Biochemist: A strand histidine, two positions from a tryptophan, is the landmark of this site on a bacterial protein, immunity protein 50 of a polymorphic toxin system. The binder is a nanobody, numbered sequentially along its chain rather than by an antibody scheme.

The target sequence is: MDGIIECYWFENEHIGLPRTLFHRIRIPFESFDSGLDYVSQPECTELVVEWINLGLDDPAALDGIEIVMGRTPDVEASIYVGAAHNWYQIEKLTLTRIGTRYEVKCTGKVEFSREGVANDELFAFETMVEYRGAV

The starting nanobody is: QVQLQESGGGSVQAGGSLRLSCVASGSTSLIRATDWYRQAPGKQRELVAGITLPGLIIYGDFVKGRFTISRDNAKNTVYLQMDSLKPEDTAVYYCAAFVRDSGGNRFVYWGHGTQVTVSS

Predicted complex (target, then binder):
Amino acid sequence: MDGIIECYWFENEHIGLPRTLFHRIRIPFESFDSGLDYVSQPECTELVVEWINLGLDDPAALDGIEIVMGRTPDVEASIYVGAAHNWYQIEKLTLTRIGTRYEVKCTGKVEFSREGVANDELFAFETMVEYRGAV
Amino acid sequence: QVQLQESGGGSVQAGGSLRLSCVASGSTSLIRATDWYRQAPGKQRELVAGITLPGLIIYGDFVKGRFTISRDNAKNTVYLQMDSLKPEDTAVYYCAAFVRDSGGNRFVYWGHGTQVTVSS
């Protein structure tokens, strides 16, 4: 199942953020073994990448876009696994256009939010996403 | 840096409703997501619902449309509306705030919890 990339407008006067266009990537994972013994395996979940500010004139011009730790400081990612919301620290995520879709290649680390549940875990994947426009 | 206070718990009969509130104070501008969790005696704590700063909402599988998360940014408050309550919803409900500071450090702050008891 393909993931999606979409965009949204967000503003927040309290933090001085003017109306800004952001992208979000949502990647469903149909099944994987998390290694956690208190949930059914395999787990099905979604990884979400938020706050992608690209400054593009054309919000669909996503070929060659890179999200790299240290270069895209506002980007935040999370994954819902182990019956919990967990931070996902992106090392690198790239988009390469293939026809009408984009290939995502991503490396990063799941930071489990529950105390004593699991150590942080490297998690890398490749998948396809479709641009769906504004939400 | 962030303090969370839950309220709105109590005892109700099955089929009843409750609305929980989670009020945040301290460095609230650093909150990136707020979740509700619950823990029943002898069970693991589990995600009930969450709302991210841009407004993406998630629910635990067991919710099946019975609960609704919402927020009021002016009051730094996240709500959990709980309808069609069942005895298996009996638990202590906690809110948790996911925080990221300017250095990129990530934290989770927990409230003290509020008891929900649903009797048959």
């Amino acid at each position: 199942m393909d993931g999606i990339i979409e965009c949204y407008w967000f503003e927040n006067e309290h933090i001085g953020l003017p109306r800004t266009l952001f992208h979000r990537i949502r990647i469903p994972f149909e099944s994987f073994d998390s290694g956690l013994d208190y949930v059914s395996q395999p787990e099905c979940t979604e990884l979400v990448v938020e706050w992608i500010n690209l400054g593009l004139d054309d919000p669909a011009a996503l070929d060659g876009i890179e999200i790299v730790m240290g270069r895209t400081p506002d980007v935040e990612a999370s994954i819902y696994v182990g019956a919990a919301h967990n931070w996902y620290q992106i090392e690198k995520l790239t988009l390469t256009r293939i026809g009408t879709r984009y290939e995502v290649k991503c490396t990063g680390k799941v930071e489990f939010s529950r105390e004593g549940v699991a150590n942080d875990e490297l998690f890398a994947f490749e998948t396809m996403v479709e641009y769906r426009g504004a939400v | 840096q962030v303090q969370l206070q839950e309220s709105g718990g109590g005892s109700v009969q099955a089929g009843g409703s409750l609305r929980l509130s989670c009020v945040a104070s301290g460095s609230t501008s650093l909150i990136r997501a707020t979740d509700w969790y619950r823990q029943a005696p002898g069970k693991q704590r589990e995600l009930v619902a969450g709302i991210t700063l841009p407004g993406l909402i998630i629910y635990g599988d067991f919710v099946k449309g019975r609960f609704t998360i919402s927020r009021d940014n002016a009051k730094n408050t996240v709500y959990l509306q709980m309808d069609s309550l069942k005895p298996e919803d009996t638990a202590v409900y906690y809110c948790a705030a996911f925080v990221r500071d300017s250095g990129g450090n990530r934290f989770v702050y927990w409230g003290h919890g509020t008891q929900v008891t649903v009797s048959s």

Structural biologist: Every structure and binding effect here is a computed estimate, untested by experiment. The starting nanobody cannot be placed reliably on the target.

Biochemist: What does leucine in place of Ile58 do in the nanobody's CDR2?

Structural biologist: That mutant ranks worse, so Ile58 stays. The mutation only moves a branch in a hydrocarbon side chain, and with neither design convincingly docked, no contact explains the loss.

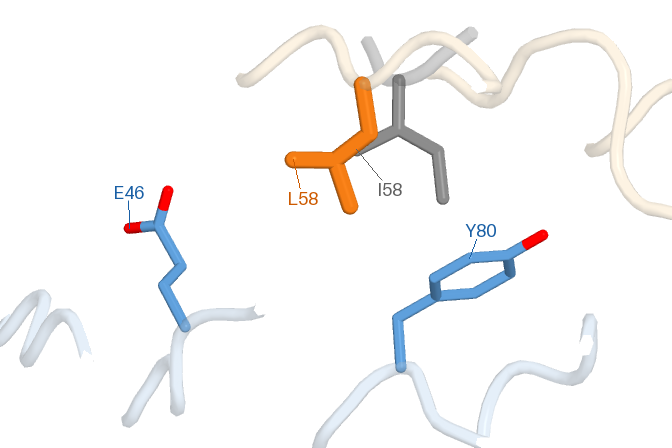
Leucine in place of Ile58 near target Glu46 and Tyr80, with the old side chain gray, the new one orange and target residues blue. Each close-up shows one of several predicted models, with close polar atoms joined by dashes; the text follows the consensus of the predictions, so the two can differ.

Biochemist: And aspartate in place of Phe98, in CDR3?

Structural biologist: Predicted binding is weaker, and the starting design stands. A large aromatic ring becomes a short acid, but the placement remains too uncertain to say what either meets.

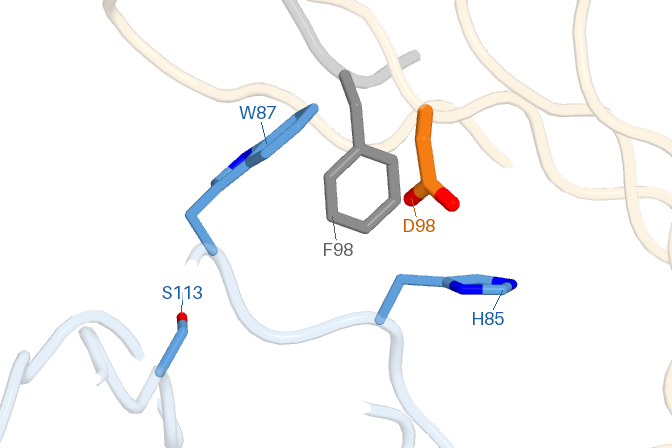
Aspartate in place of Phe98, with target His85, Trp87 and Ser113.

Biochemist: What about threonine in place of Asp35 in CDR1, together with leucine in place of Pro54 in CDR2?

Structural biologist: This is a poorer predicted binder, so neither mutation is kept. One removes a charge and the other a backbone restraint. Their effects cannot be separated, and there is still no trustworthy interface.

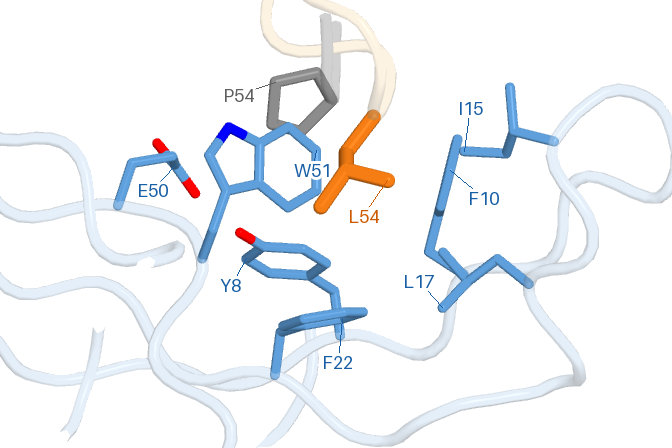
Leucine in place of Pro54, with target residues including Tyr8, Phe10, Glu50 and Trp51.

Biochemist: Suppose we have isoleucine in place of Leu56 in CDR2 and lysine in place of Arg100 in CDR3.

Structural biologist: The pair ranks better and becomes the best design so far. The nanobody now has a credible position, with Ile56 resting against target Arg24 and Arg26. Lys100 forms a salt bridge with target Glu76 and a hydrogen bond to the backbone of Pro73. An acid and a backbone carbonyl are natural partners for lysine, though neither mutation can take the credit alone.

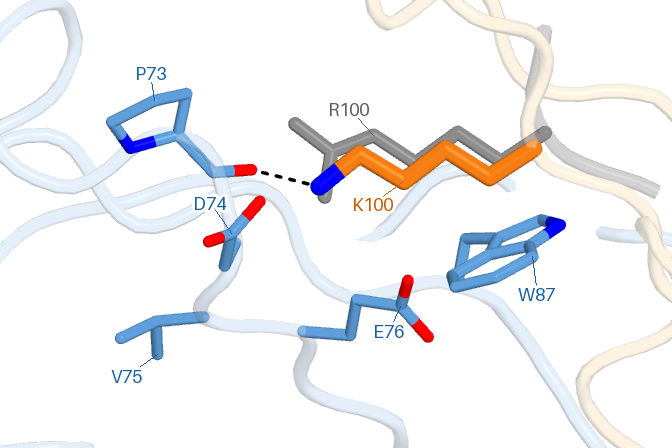
Lysine in place of Arg100, with target Pro73, Asp74, Val75, Glu76 and Trp87.

Biochemist: On that background, how does histidine in place of Ile58 fare?

Structural biologist: The modelled interaction gets much stronger, and His58 is carried forward. Both side chains lie against target Tyr80, so the contacts alone do not explain the gain. A flat, polar ring may suit the tyrosine's surroundings better than a branched hydrocarbon does.

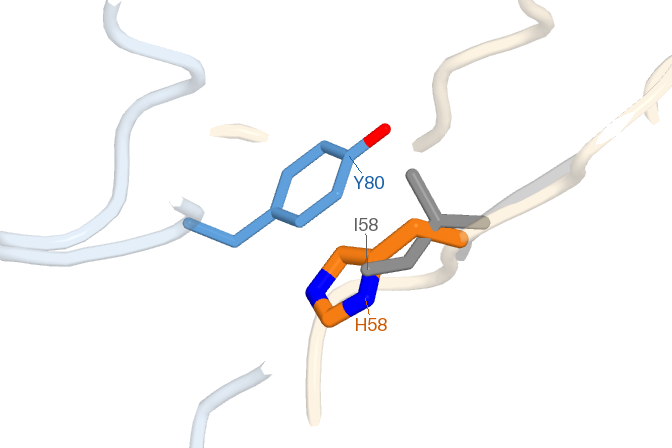
Histidine in place of Ile58, beside target Tyr80.

Biochemist: What happens with arginine in place of Phe98?

Structural biologist: It is predicted to destabilize the complex greatly, so this design keeps phenylalanine. The ring touches target His85, Asn86, Trp87 and Ser113, whereas arginine retains only His85. Nanobody Asp35 also loses its hydrogen bond to His85, and nanobody Arg32 leaves Trp87. The nanobody's Arg106 gains a backbone hydrogen bond to target Arg114, but their positive charges draw close. The disruption around His85 probably accounts for much of the loss.

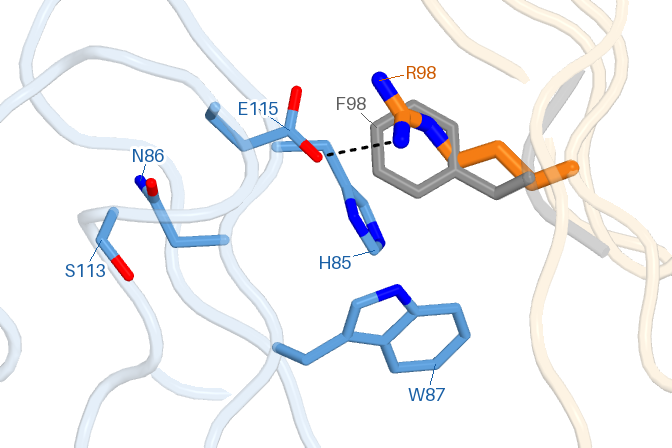
Arginine in place of Phe98, with target His85, Asn86, Trp87, Ser113 and Glu115.

Biochemist: And phenylalanine in place of His58, combined with serine in place of Lys100?

Structural biologist: That mutant ranks far worse and is dropped. It no longer settles into a dependable position. Serine cannot reproduce lysine's salt bridge to target Glu76, and phenylalanine lacks the ring nitrogens that histidine brings to Tyr80. Either mutation, or both, could be responsible.

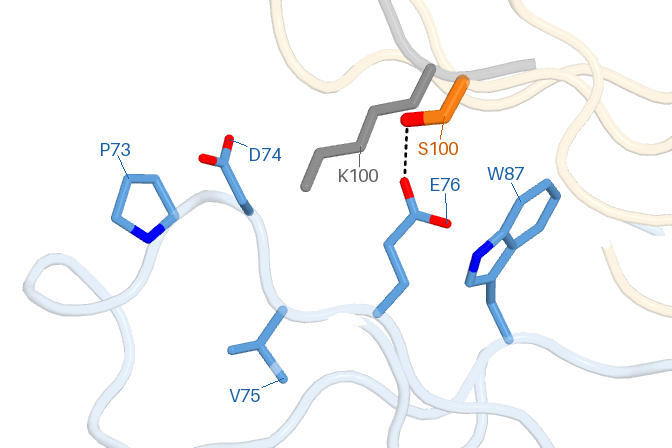
Serine in place of Lys100, with target Pro73, Asp74, Val75, Glu76 and Trp87.

Biochemist: How about threonine in place of Ile56?

Structural biologist: Predicted binding is much stronger, making this the best design so far. Isoleucine offers only hydrocarbon to target Arg24 and Arg26. Threonine hydrogen-bonds to Arg24 and Glu50 while touching Val48, so its hydroxyl and methyl groups seem well matched to a patch that is both charged and nonpolar. Nanobody Arg32 also gains contact with target Trp51, and nanobody Thr52 with Glu50, although nanobody Arg106 leaves target Gln89.

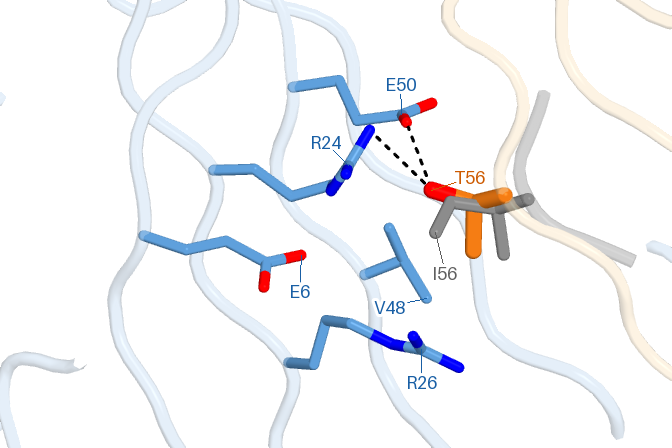
Threonine in place of Ile56, with target Glu6, Arg24, Arg26, Val48 and Glu50.

Biochemist: What does asparagine in place of Arg106 do in CDR3?

Structural biologist: It gives a far poorer predicted binder, and Arg106 stays. Arginine lies along target Trp87 and forms a salt bridge with Glu111, while the mutant cannot be docked with confidence. A short, neutral amide presumably lacks both the reach and the charge for that job.

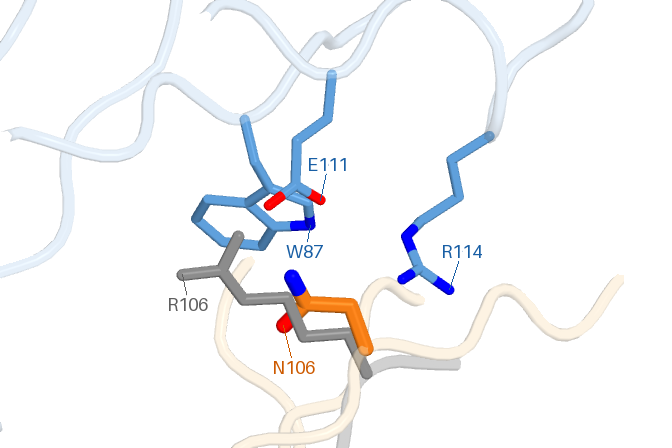
Asparagine in place of Arg106, with target Trp87, Glu111 and Arg114.

Biochemist: And isoleucine in place of Pro54?

Structural biologist: The modelled interaction gets much weaker, so proline remains. It nestles against target Tyr8, Glu50 and Trp51. Isoleucine keeps those aromatic neighbours and adds Phe10, but loses Glu50, and nanobody Thr52 loses its hydrogen bond to that same glutamate. Proline's rigid ring may hold CDR2 in the shape that this bond needs.

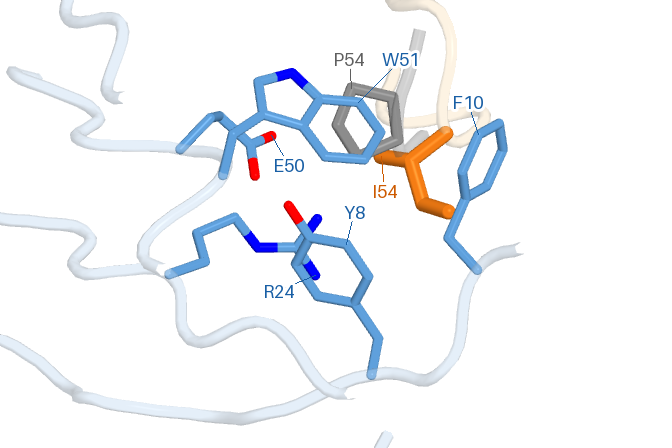
Isoleucine in place of Pro54, with target Tyr8, Phe10, Arg24, Glu50 and Trp51.

Biochemist: In CDR1, what follows from lysine in place of Ala33?

Structural biologist: The mutant ranks far worse and is set aside. Alanine only grazes target His85. Lysine reaches both Tyr80 and His85, but nanobody Asp35 loses its hydrogen bond to that histidine, and nanobody Arg32 loses target Trp87. The long side chain seems to intrude on an arrangement that is already useful.

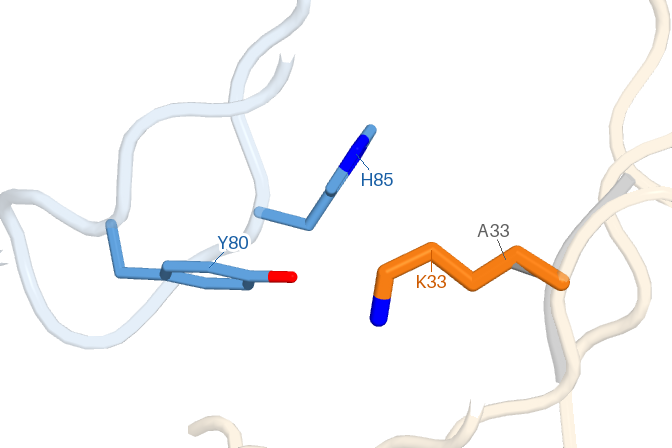
Lysine in place of Ala33, with target Tyr80 and His85.

Biochemist: What about asparagine in place of Asp35?

Structural biologist: Predicted binding is far weaker, and aspartate is retained. Asp35 touches target His85 and hydrogen-bonds to it, but with asparagine the whole placement becomes uncertain. The two residues are nearly the same size, which suggests that the negative charge, or the carboxylate's ability to accept hydrogen bonds, is what matters.

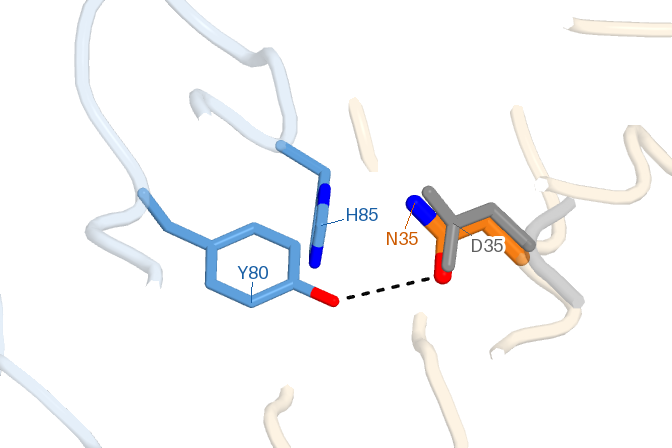
Asparagine in place of Asp35, with target Tyr80 and His85.

Biochemist: How does arginine in place of Phe98 fare in the current design?

Structural biologist: Here it ranks better and becomes the best design so far. Phenylalanine touches target His85 and Trp87. Arginine keeps both, hydrogen-bonds to the side chain and backbone of His85, and forms a salt bridge with Glu115. Nanobody Val108 meets Trp87 as nanobody Arg32 leaves it, and Asp35 keeps its bond. The only sequence difference from the earlier Arg98 mutant is Thr56, so a change in CDR2 may seat the nanobody in a way that lets this CDR3 arginine find its partners.

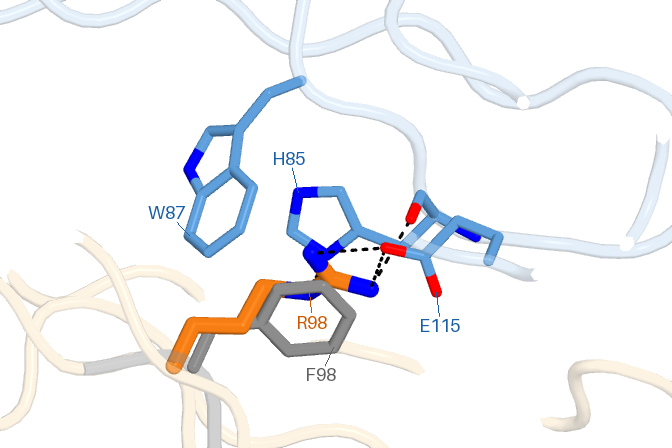
Arginine in place of Phe98, with target His85, Trp87 and Glu115.

Biochemist: And valine in place of His58?

Structural biologist: That is predicted to destabilize the complex markedly, so histidine stays. Valine still touches target Tyr80 and even adds His85. The contacts do not account for the loss, and an extra neighbour evidently need not mean a better fit.

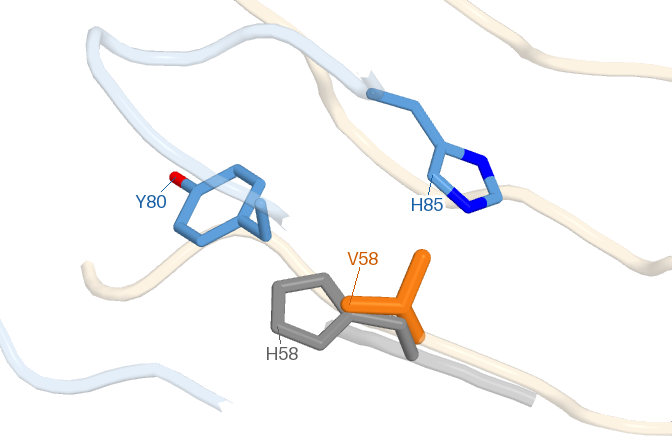
Valine in place of His58, with target Tyr80 and His85.

Biochemist: What of isoleucine in place of His58, restoring the starting residue?

Structural biologist: It ranks far worse, and His58 remains. Isoleucine keeps target Tyr80 and also meets Glu46, whose carboxylate it cannot satisfy. Together with valine, this suggests a preference for histidine's flat, polar ring over branched hydrocarbons.

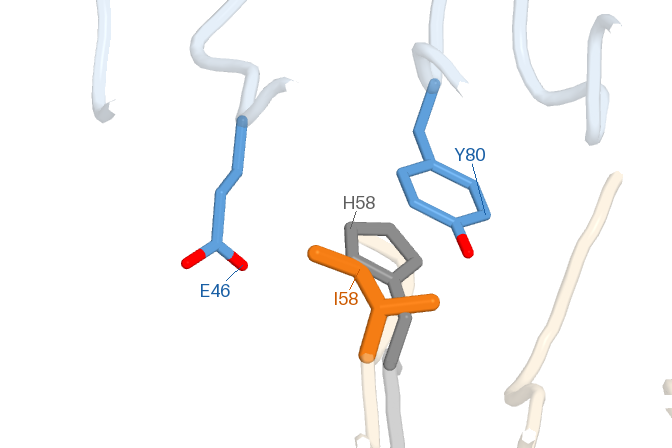
Isoleucine in place of His58, with target Glu46 and Tyr80.

Biochemist: Suppose isoleucine in place of His58 comes with valine in place of Arg106.

Structural biologist: The result is a much poorer predicted binder, and neither mutation is kept. Ile58 again meets target Glu46 and Tyr80. Val106 touches target Trp87 and Arg114, removing a close pairing of positive charges but giving up the Glu111 salt bridge and the backbone hydrogen bond to Arg114. Nanobody Leu47 and Val108 lose target Ala84 and Trp87, respectively. Since Ile58 alone is very costly, valine's share is unclear.

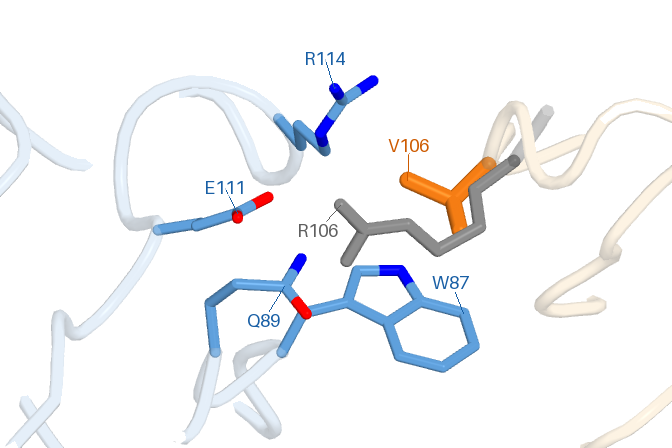
Valine in place of Arg106, with target Trp87, Gln89, Glu111 and Arg114.

Biochemist: What does leucine in place of Thr56 do?

Structural biologist: The modelled interaction gets far weaker, so threonine stays. Leucine lies against target Arg24, Arg26 and Val48 but cannot make the hydrogen bonds to Arg24 and Glu50, which is the likely cost. Contacts shift elsewhere too. Nanobody Leu47, in the framework, trades its backbone hydrogen bond with target Ala83 for one to Tyr80 and leaves Ala84. Nanobody Arg32 loses target Trp51, while nanobody Lys100 settles against target Glu76.

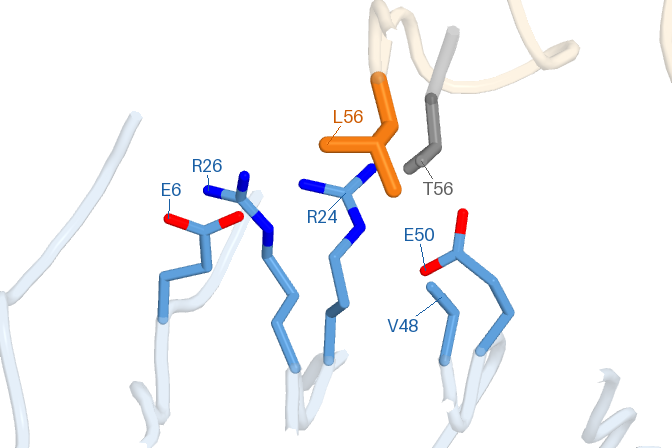
Leucine in place of Thr56, with target Glu6, Arg24, Arg26, Val48 and Glu50.

Biochemist: And tyrosine in place of Ala33?

Structural biologist: Predicted binding is weaker, and alanine is kept. Where alanine just brushes target His85, tyrosine contacts His85 and Glu76 and hydrogen-bonds to Ser78. However, nanobody Arg32 loses target Trp51. As with lysine, added bulk here appears to disturb a neighbour's contacts.

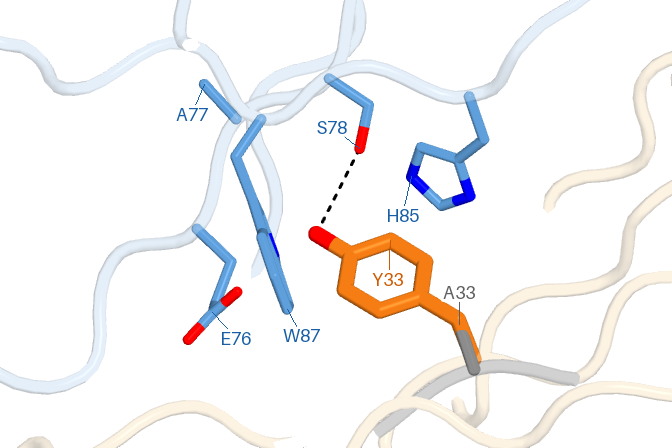
Tyrosine in place of Ala33, with target Glu76, Ala77, Ser78, His85 and Trp87.

Biochemist: Which design is best overall?

Structural biologist: The one with threonine in place of Leu56, histidine in place of Ile58, arginine in place of Phe98 and lysine in place of Arg100. It ranks far better than the start, and its interface is predicted with confidence.

Its sequence is: QVQLQESGGGSVQAGGSLRLSCVASGSTSLIRATDWYRQAPGKQRELVAGITLPGTIHYGDFVKGRFTISRDNAKNTVYLQMDSLKPEDTAVYYCAARVKDSGGNRFVYWGHGTQVTVSS

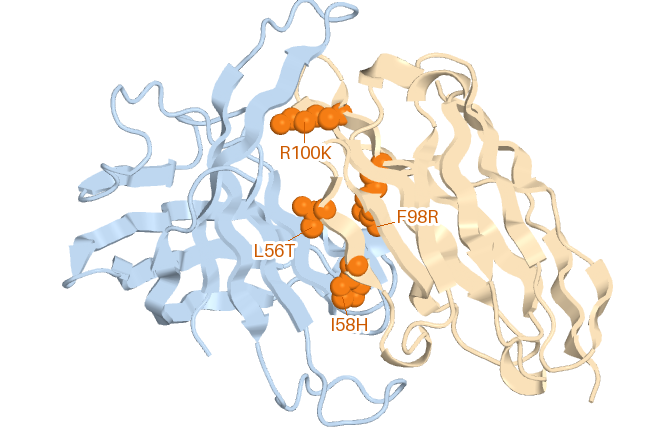
The whole final complex, with the target pale blue, the nanobody pale orange and the side chains that differ from the start as orange spheres.

Biochemist: So what does this target want from a binder?

Structural biologist: The predictions favor polar partners around target His85, supplied by nanobody Asp35, Arg98 and framework Tyr37, with Leu47 lying alongside. They also favor long, positive side chains facing the target's glutamates: nanobody Arg32 and Lys100 at Glu76, Arg106 at Glu111, and Arg98 at Glu115. Those last two arginines join Val108 against target Trp87, although Arg98 helps only in the design that already has Thr56.

In CDR2, the models favor a small hydroxyl-bearing residue at 56 for target Arg24 and Glu50, and histidine at 58 against target Tyr80. Proline at 54 joins Leu53 on the target's aromatic patch around Trp51, while nanobody Thr52 bonds to Glu50.

They disfavor branched hydrocarbons at nanobody positions 54, 56 and 58, bulky residues at 33, and neutral amides in place of Asp35 or Arg106. Above all, they argue against gaining new contacts at the expense of the hydrogen bonds to target His85 and Glu50.